# Fitting a helical minibinder to an Hpt domain

A histidine sits among small alanine and glycine residues on one helix of the target, an Hpt domain-containing protein from Gammaproteobacteria. From there the site stretches across hydrophobic side chains to a lysine-bearing helix and the C-terminal tail. The binder is a 66-residue minibinder. All structures and binding effects here are computed, not measured.

Target sequence: MNQNGKSSSDSVAIQLAELQESYILKLDQKLSEILNLWLSSKTSNHSKESMHKLYRAVHAVAGTSSILNITQVSRVCIEIQNILLPMTNGSSDEDQNIALLEDQFKKLDLVFKNRDFNPKPINLNN

Starting binder: DEVEKLYEKLERMLEEKGVDDLVEILKKLKEILNNPEQLLKYMAKIAPFFFGEEEIEEIEEEAEEE

Predicted starting complex, target first:
Amino acid sequence: MNQNGKSSSDSVAIQLAELQESYILKLDQKLSEILNLWLSSKTSNHSKESMHKLYRAVHAVAGTSSILNITQVSRVCIEIQNILLPMTNGSSDEDQNIALLEDQFKKLDLVFKNRDFNPKPINLNN
Amino acid sequence: DEVEKLYEKLERMLEEKGVDDLVEILKKLKEILNNPEQLLKYMAKIAPFFFGEEEIEEIEEEAEEE
Repeated sequence: MNQNGKSSSDSVAIQLAELQESYILKLDQKLSEILNLWLSSKTSNHSKESMHKLYRAVHAVAGTSSILNITQVSRVCIEIQNILLPMTNGSSDEDQNIALLEDQFKKLDLVFKNRDFNPKPINLNN
Repeated sequence: DEVEKLYEKLERMLEEKGVDDLVEILKKLKEILNNPEQLLKYMAKIAPFFFGEEEIEEIEEEAEEE
């Protein structure tokens, strides 16, 4: 098979899409873990340790999904991490933050149940 | 050059945050793009979703000192 001469931009677009799909295969397990950590935090009455563990898991997904342009996931995870961060530092109103988290985790649960992660093409501005 | 140094600094800051999956993805993006300026521009567009205002200002201040 004598195949060459493909444009490097075509090869880049294919490789970026493959990278997105590779991460999406992992997202089901990562989101399930996050949702389970949220449920566990309720059992521990939202202990600082449980909220920090939740923050680390959400933060990892927020960053990676943002880079890979998986915006339905990244938007919700960014909101969640922004609520969680001051809670891990002990400098926030816990009751109000828990209510905000409940709303955001309902949104995350819907994204997970729909499993429509629908990545957008990674746009490399000229 | 300066752009590659800035990319490496951002990568190190992400490692310090313990976001190993993100660092692995960024290394693959660097290989795919083979263009650190293009990767850095993309990272700058999404950095506000990952880094706070103070962290972004710290990065910009250190880049200017070089």

Each trial mutates the parent sequence, meaning the best binder so far, and its mutations carry forward only where stated.

## The target's lysines and His59

Trial 1 is D21L+K28F. Binder Asp21 forms a salt bridge with target Lys30, and Lys28 rests on target Leu19. As far as predicted binding goes, the pair is detrimental. No reliable pose emerges, so the loss of the salt bridge is only a possible cause.

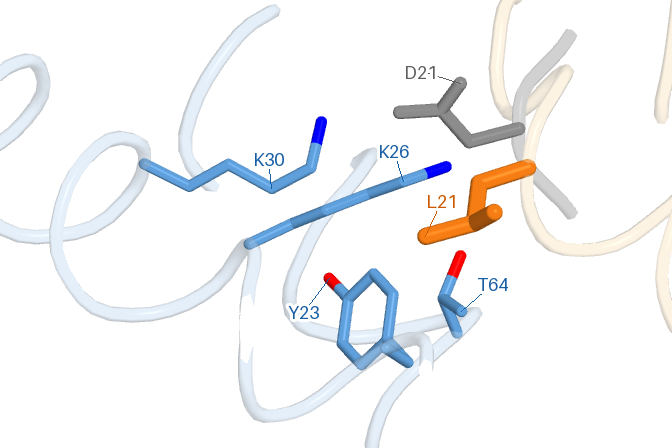
D21L, overlaid on the earlier pose, with the old side chain gray, the new one orange and target Tyr23, Lys26, Lys30 and Thr64 blue. These views use one predicted model apiece and draw its polar contacts as dashes; the description keeps to bonds found in a majority of the models.

Trial 2, D21S+F50Q, changes the same aspartate and Phe50, which lies against target His59 and Gly63. Affinity is expected to stay put. Ser21 only grazes target Lys30, while Gln50 hydrogen-bonds to His59, perhaps making up for lost contacts.

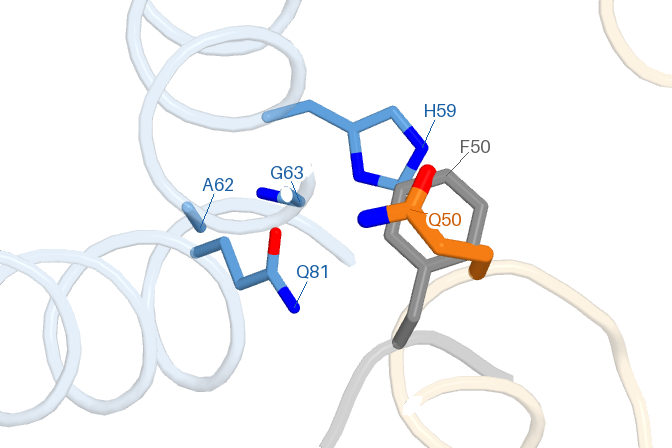
F50Q beside target His59, Ala62, Gly63 and Gln81.

Trial 3, M43Y+F50V, revisits Phe50 and replaces Met43, which brushes target Ile67. Computationally, this binder performs comparably to the parent sequence. Tyr43 makes no lasting contact and Val50 hardly reaches target His59, suggesting that the ring at 50 is dispensable.

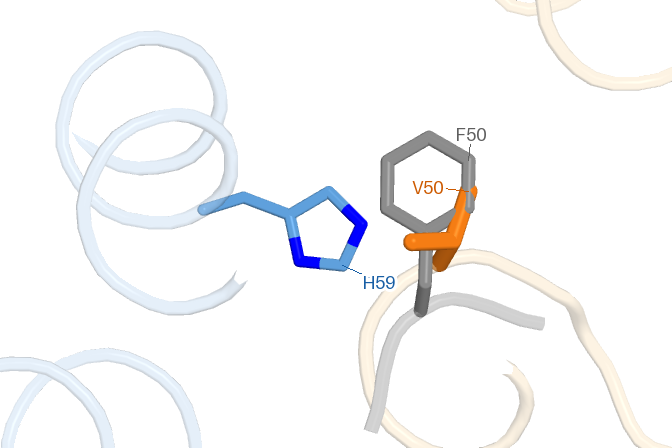
F50V near target His59, with the old binder overlaid on the new pose.

## The binder's periphery and the target's Leu19 patch

Trial 4, K41Y+F51L, alters two residues with no steady hold on the target. For binding, the pair is predicted to be beneficial, and it enters the parent sequence. Neither new residue makes a steady contact either, so the contacts leave the gain unexplained.

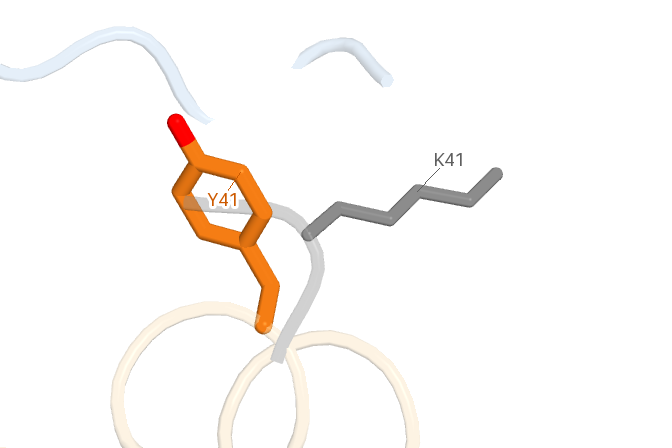
K41Y, with no target residue close enough to draw.

Trial 5 is K28R+I32W. Lys28 leans on target Leu19, and Ile32 nestles among target Val12, Gln15, Leu16 and Leu19. Affinity is expected to fall sharply. The binder cannot be placed with confidence; tryptophan may be too bulky for this patch.

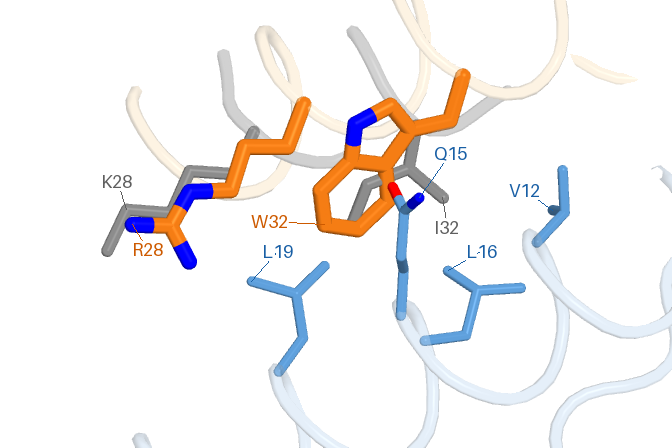
I32W and K28R with target Val12, Gln15, Leu16 and Leu19.

## The binder's first loop and second helix

Trial 6 is V19F+Y42M. Val19, in a loop, now only skims target Ala60, while Tyr42, in the third helix, presses on target Ile67. The modelled binder compares favorably with the parent sequence and replaces it. Phe19 covers target Arg56, His59 and Ala60, whereas Met42 lightly touches target Ile67 and Leu124. The backbone of binder Lys17 also bonds to Arg56, and binder Tyr41 reaches the target's tail. The ring's broader packing plausibly helps, though neither mutation is tested alone.

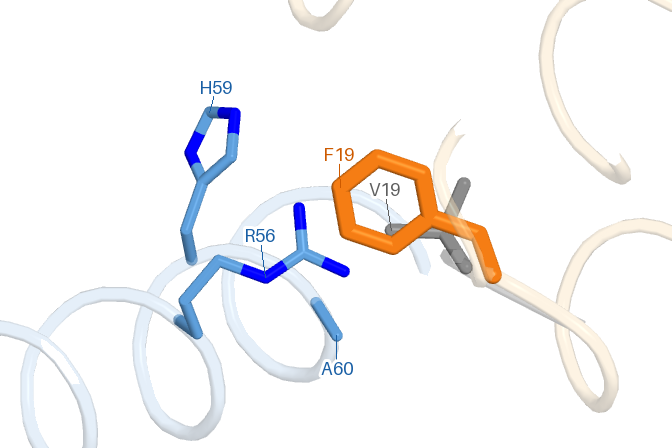
V19F beside target Arg56, His59 and Ala60.

Trial 7 is E11V+I25V+Y41K. Glu11 has no steady partner, Ile25 meets target Leu19, Tyr23 and Leu68, and Tyr41 meets target Leu124 and Asn125. The predicted effect on binding is neutral. Val11 stays off the target, Val25 sits against target Thr64 and Leu68, and Lys41 keeps only a faint tail contact. Either these changes matter little or they cancel.

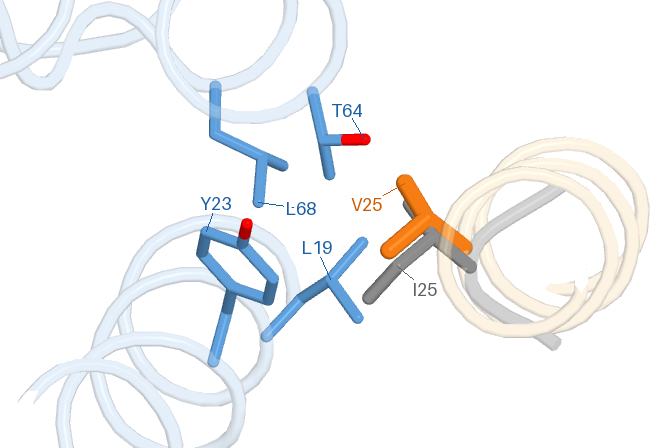
I25V among target Leu19, Tyr23, Thr64 and Leu68.

Trial 8 is D21E+L22Q+I32L. Asp21 pairs with target Lys26 and Lys30, Leu22 touches target Thr64, and Ile32 occupies the Leu19 patch. Predicted affinity drops steeply. Glu21 keeps the salt bridges and Gln22 hydrogen-bonds to Thr64, but Leu32 loses target Val12 and Leu19, and binder Ile25 also leaves Leu19. The second helix may be seated less well, though no single mutation can be blamed.

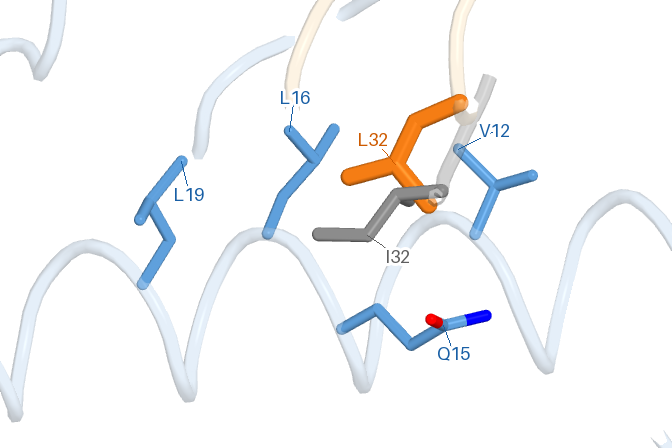
I32L with target Val12, Gln15, Leu16 and Leu19.

## Around the target's Ile67 and tail

Trial 9 is E37R+I46L. Glu37 grazes target Asn125, and Ile46 rests on target Ile67. Computationally, the variant binds less well than the parent sequence. Arg37 brushes target Asn126, and Leu46 touches both Gly63 and Ile67 on the target. Packing appears to expand, so it does not explain the loss.

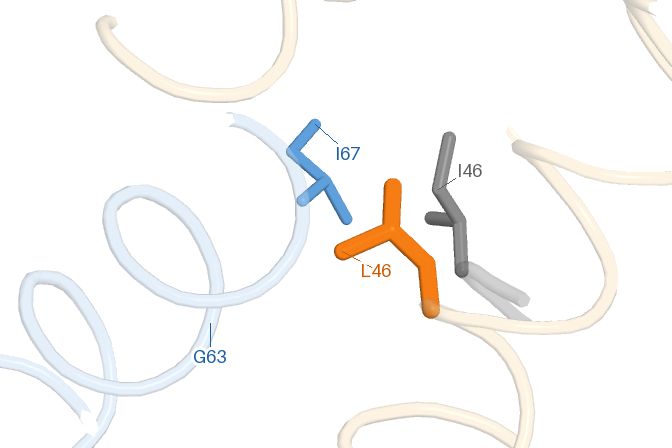
I46L beside target Gly63 and Ile67.

Trial 10 is I32Q+Q38L+Y41N. Ile32 sits in the Leu19 patch, Gln38 just reaches target Leu124, and Tyr41 lies along the tail. The combination is predicted to be highly detrimental to binding. No dependable pose results; one possibility is that a long polar amide at 32 suits the largely hydrophobic patch poorly.

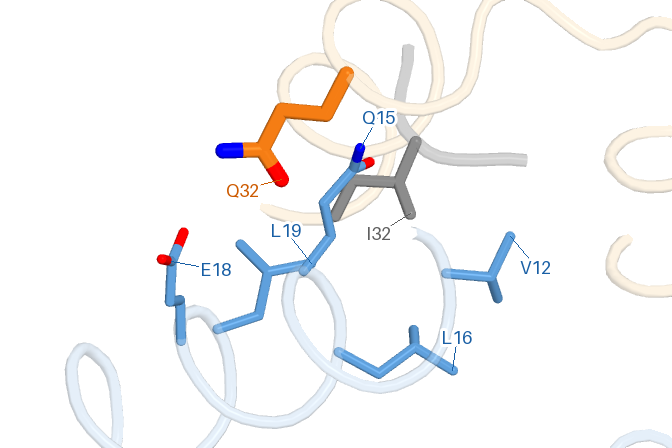
I32Q with target Val12, Gln15, Leu16, Glu18 and Leu19.

## Along the target's His59 helix

Trial 11 is F19V+I25F. Phe19 covers target Arg56, His59 and Ala60, and Ile25 meets target Leu19, Tyr23 and Leu68. Affinity is expected to decrease greatly. Val19 loses steady contact, while Phe25 trades Leu68 for target Lys26, whose salt bridge to binder Asp21 disappears. Both an emptied contact at 19 and crowding at 25 could contribute.

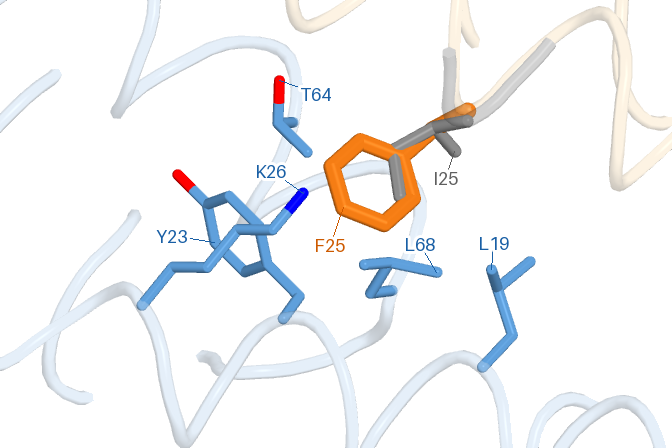
I25F among target Leu19, Tyr23, Lys26, Thr64 and Leu68.

Trial 12 is L22A+F49E. Leu22 touches target Thr64, while Phe49 spreads over target His59, Ala62, Gly63 and Ile78, with a backbone hydrogen bond to His59. The modelled binder compares very unfavorably with the parent sequence. Ala22 scarcely reaches Thr64, and Glu49 retains only packing against His59. Small target residues leave room for a flat ring here, and a carboxylate is probably a poor substitute.

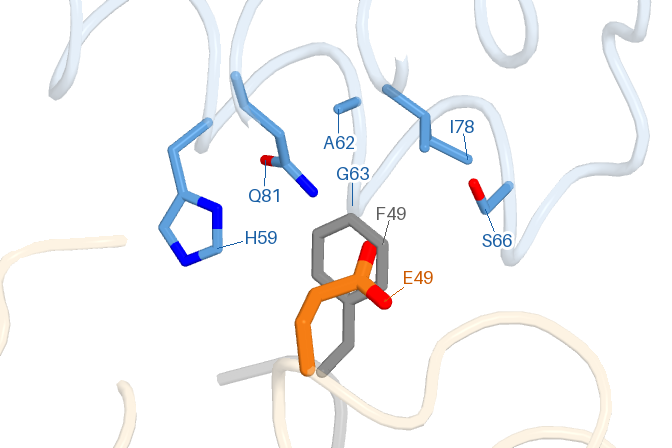
F49E with target His59, Ala62, Gly63 and Ile78.

Trial 13 is K17W+G18D+Q38M. Lys17 bonds through its backbone to target Arg56, Gly18 grazes that arginine, and Gln38 grazes target Leu124. For predicted binding, the set is strongly detrimental. Trp17 keeps the bond and adds target Tyr55 and His59, Asp18 still grazes Arg56, and Met38 settles on Leu124. These contacts do not explain the loss, but replacing a flexible glycine may strain the loop.

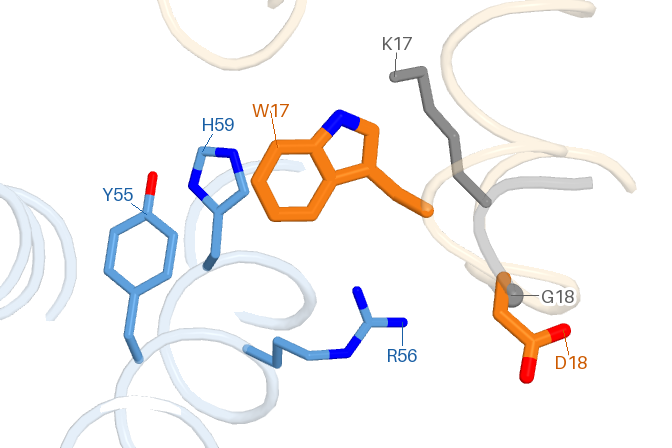
K17W and G18D near target Tyr55, Arg56 and His59.

## The faces of the binder's second and third helices

Trial 14, L29Y+I32V, changes two residues that both touch target Leu19. Affinity is predicted to fall a long way. Tyr29 moves to target Leu16, and Val32 keeps the rest of its patch but misses Leu19. Withdrawing both from that leucine may be costly, as may accommodating tyrosine's bulk.

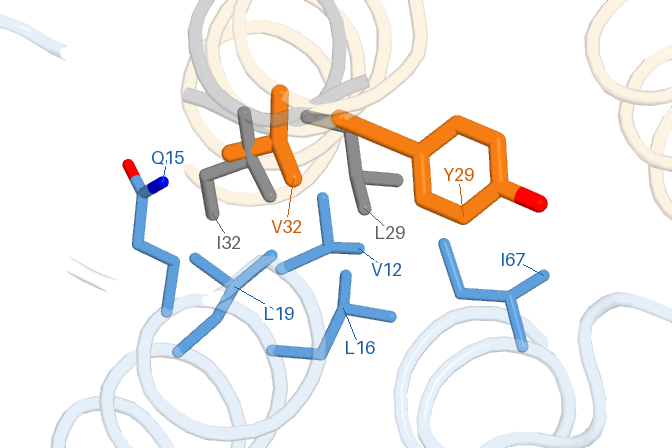
I32V and L29Y with target Val12, Gln15, Leu16, Leu19 and Ile67.

Trial 15 is I25V+K45R. Ile25 meets target Leu19, Tyr23 and Leu68, while Lys45 only skims target Ile67 and Asn123. Computationally, this binder outperforms the parent sequence, and both mutations are kept. Val25 again contacts target Thr64 and Leu68. Arg45 lies on Ile67 and hydrogen-bonds to the backbone of target Ser66 and Asn123. Its guanidinium group suits backbone carbonyls, making it a plausible contributor, although trial 7 had different accompanying mutations and cannot rule out a benefit from I25V.

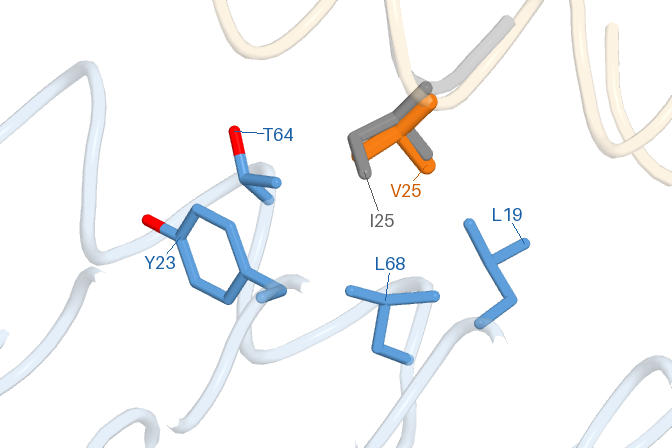
I25V with target Leu19, Tyr23, Thr64 and Leu68.

Trial 16 is K28Q+F49I. Lys28 rests on target Leu19, and Phe49 covers target His59, Ala62, Gly63, Ile78 and Gln81. The pair is predicted to harm binding severely. Gln28 keeps Leu19, but Ile49 packs only against Ala62 and Ile78, despite backbone hydrogen bonds to His59 and Gln81. As in trial 12, the missing ring is the likely problem.

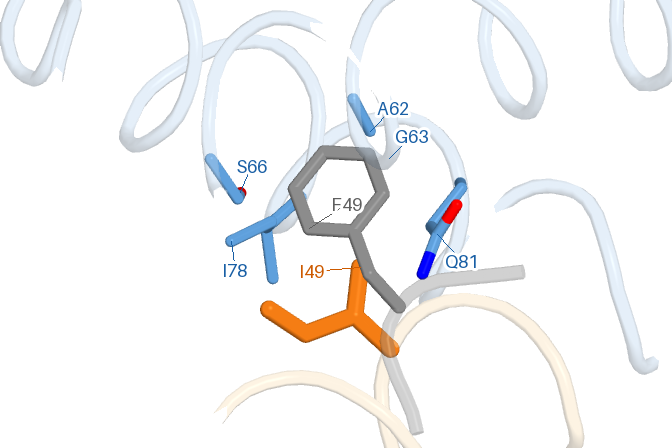
F49I near target Ala62, Gly63, Ile78 and Gln81, with the old binder overlaid on the new pose.

Trial 17 is M13R+K28Q+P48K. Of the old residues, only Lys28 steadily touches the target, at Leu19. Affinity is expected to increase, and all three mutations carry forward. Gln28 stays on Leu19, which binder Val25 now also reaches, while Arg13 and Lys48 make no lasting contact. The cause is unclear, though removing a proline may steady the third helix. The result also points to F49I as the liability in trial 16.

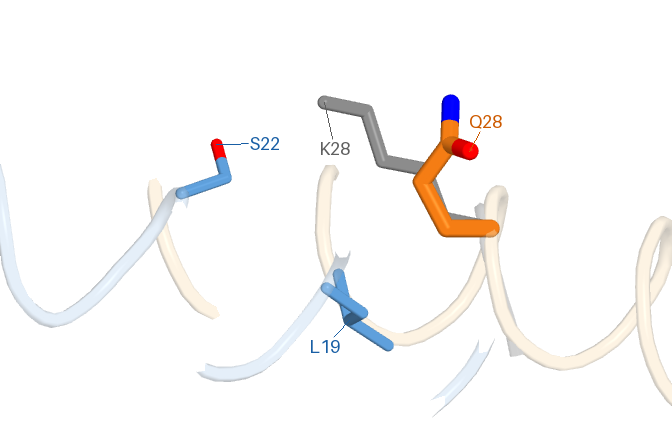
K28Q beside target Leu19 and Ser22.

## The target's Leu19 patch and terminal residues

Trial 18 is I32T+Y41L. Ile32 fills its usual patch, while Tyr41 lies along target Leu124, Asn125 and Asn126 and bonds to the Asn125 backbone. Modelled binding is comparable to that of the parent sequence. Thr32 loses only target Leu19, and Leu41 gives up Asn126 and the hydrogen bond. Isoleucine thus seems replaceable at 32, perhaps because threonine shares its branching.

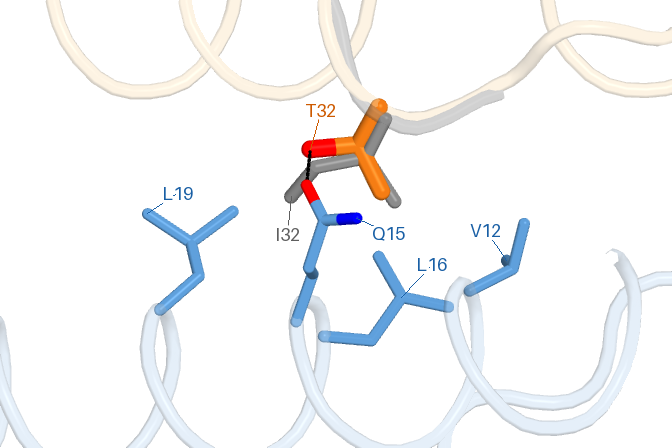
I32T with target Val12, Gln15, Leu16 and Leu19.

Trial 19, Q28R+Y41A, replaces Gln28 on target Leu19 and Tyr41 on the tail. Predicted affinity stays about level. Arg28 keeps Leu19, Ala41 lets go of the target, and binder Glu24 regains a salt bridge with target Lys26. The tyrosine's contacts may be worth little, or the bridge may offset their loss.

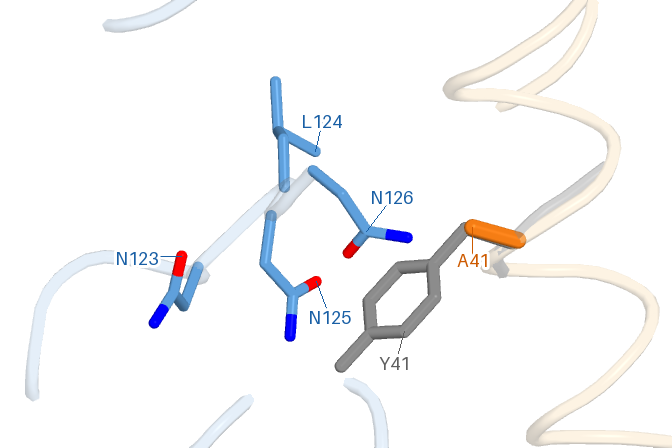
Y41A beside target Asn123, Leu124, Asn125 and Asn126.

## The whole interface

The best design comes from trial 17 and is predicted to bind far better than the start, with a confidently modelled interface. It carries M13R+V19F+I25V+K28Q+K41Y+Y42M+K45R+P48K+F51L.

Final binder: DEVEKLYEKLERRLEEKGFDDLVEVLKQLKEILNNPEQLLYMMARIAKFFLGEEEIEEIEEEAEEE

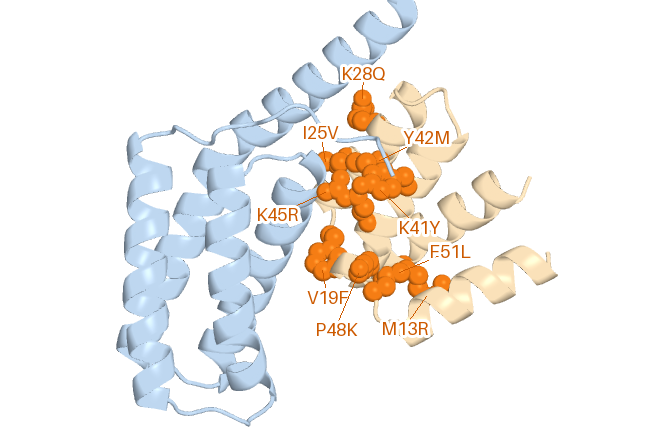
The final complex, with the target pale blue, the binder pale orange and side chains that differ from the start as orange spheres.

Because mutations always came in groups, each preference is an inference. The predictions favor aromatic rings at binder positions 19 and 49, flanking target His59, and an arginine at 45 that reaches the target's backbone at Ser66. They favor compact side chains at binder positions 25, 29 and 32 around target Leu19, isoleucine at 46 against target Ile67, and aspartate at 21 facing the target's lysines, though serine is tolerated there. Binder positions 28, 41 and 50 appear more forgiving.

The predictions disfavor bulky aromatics at 25, 29 or 32 and removal of the ring at 49. More tentatively, they argue for leaving the binder's Gly18 and Leu22 in place.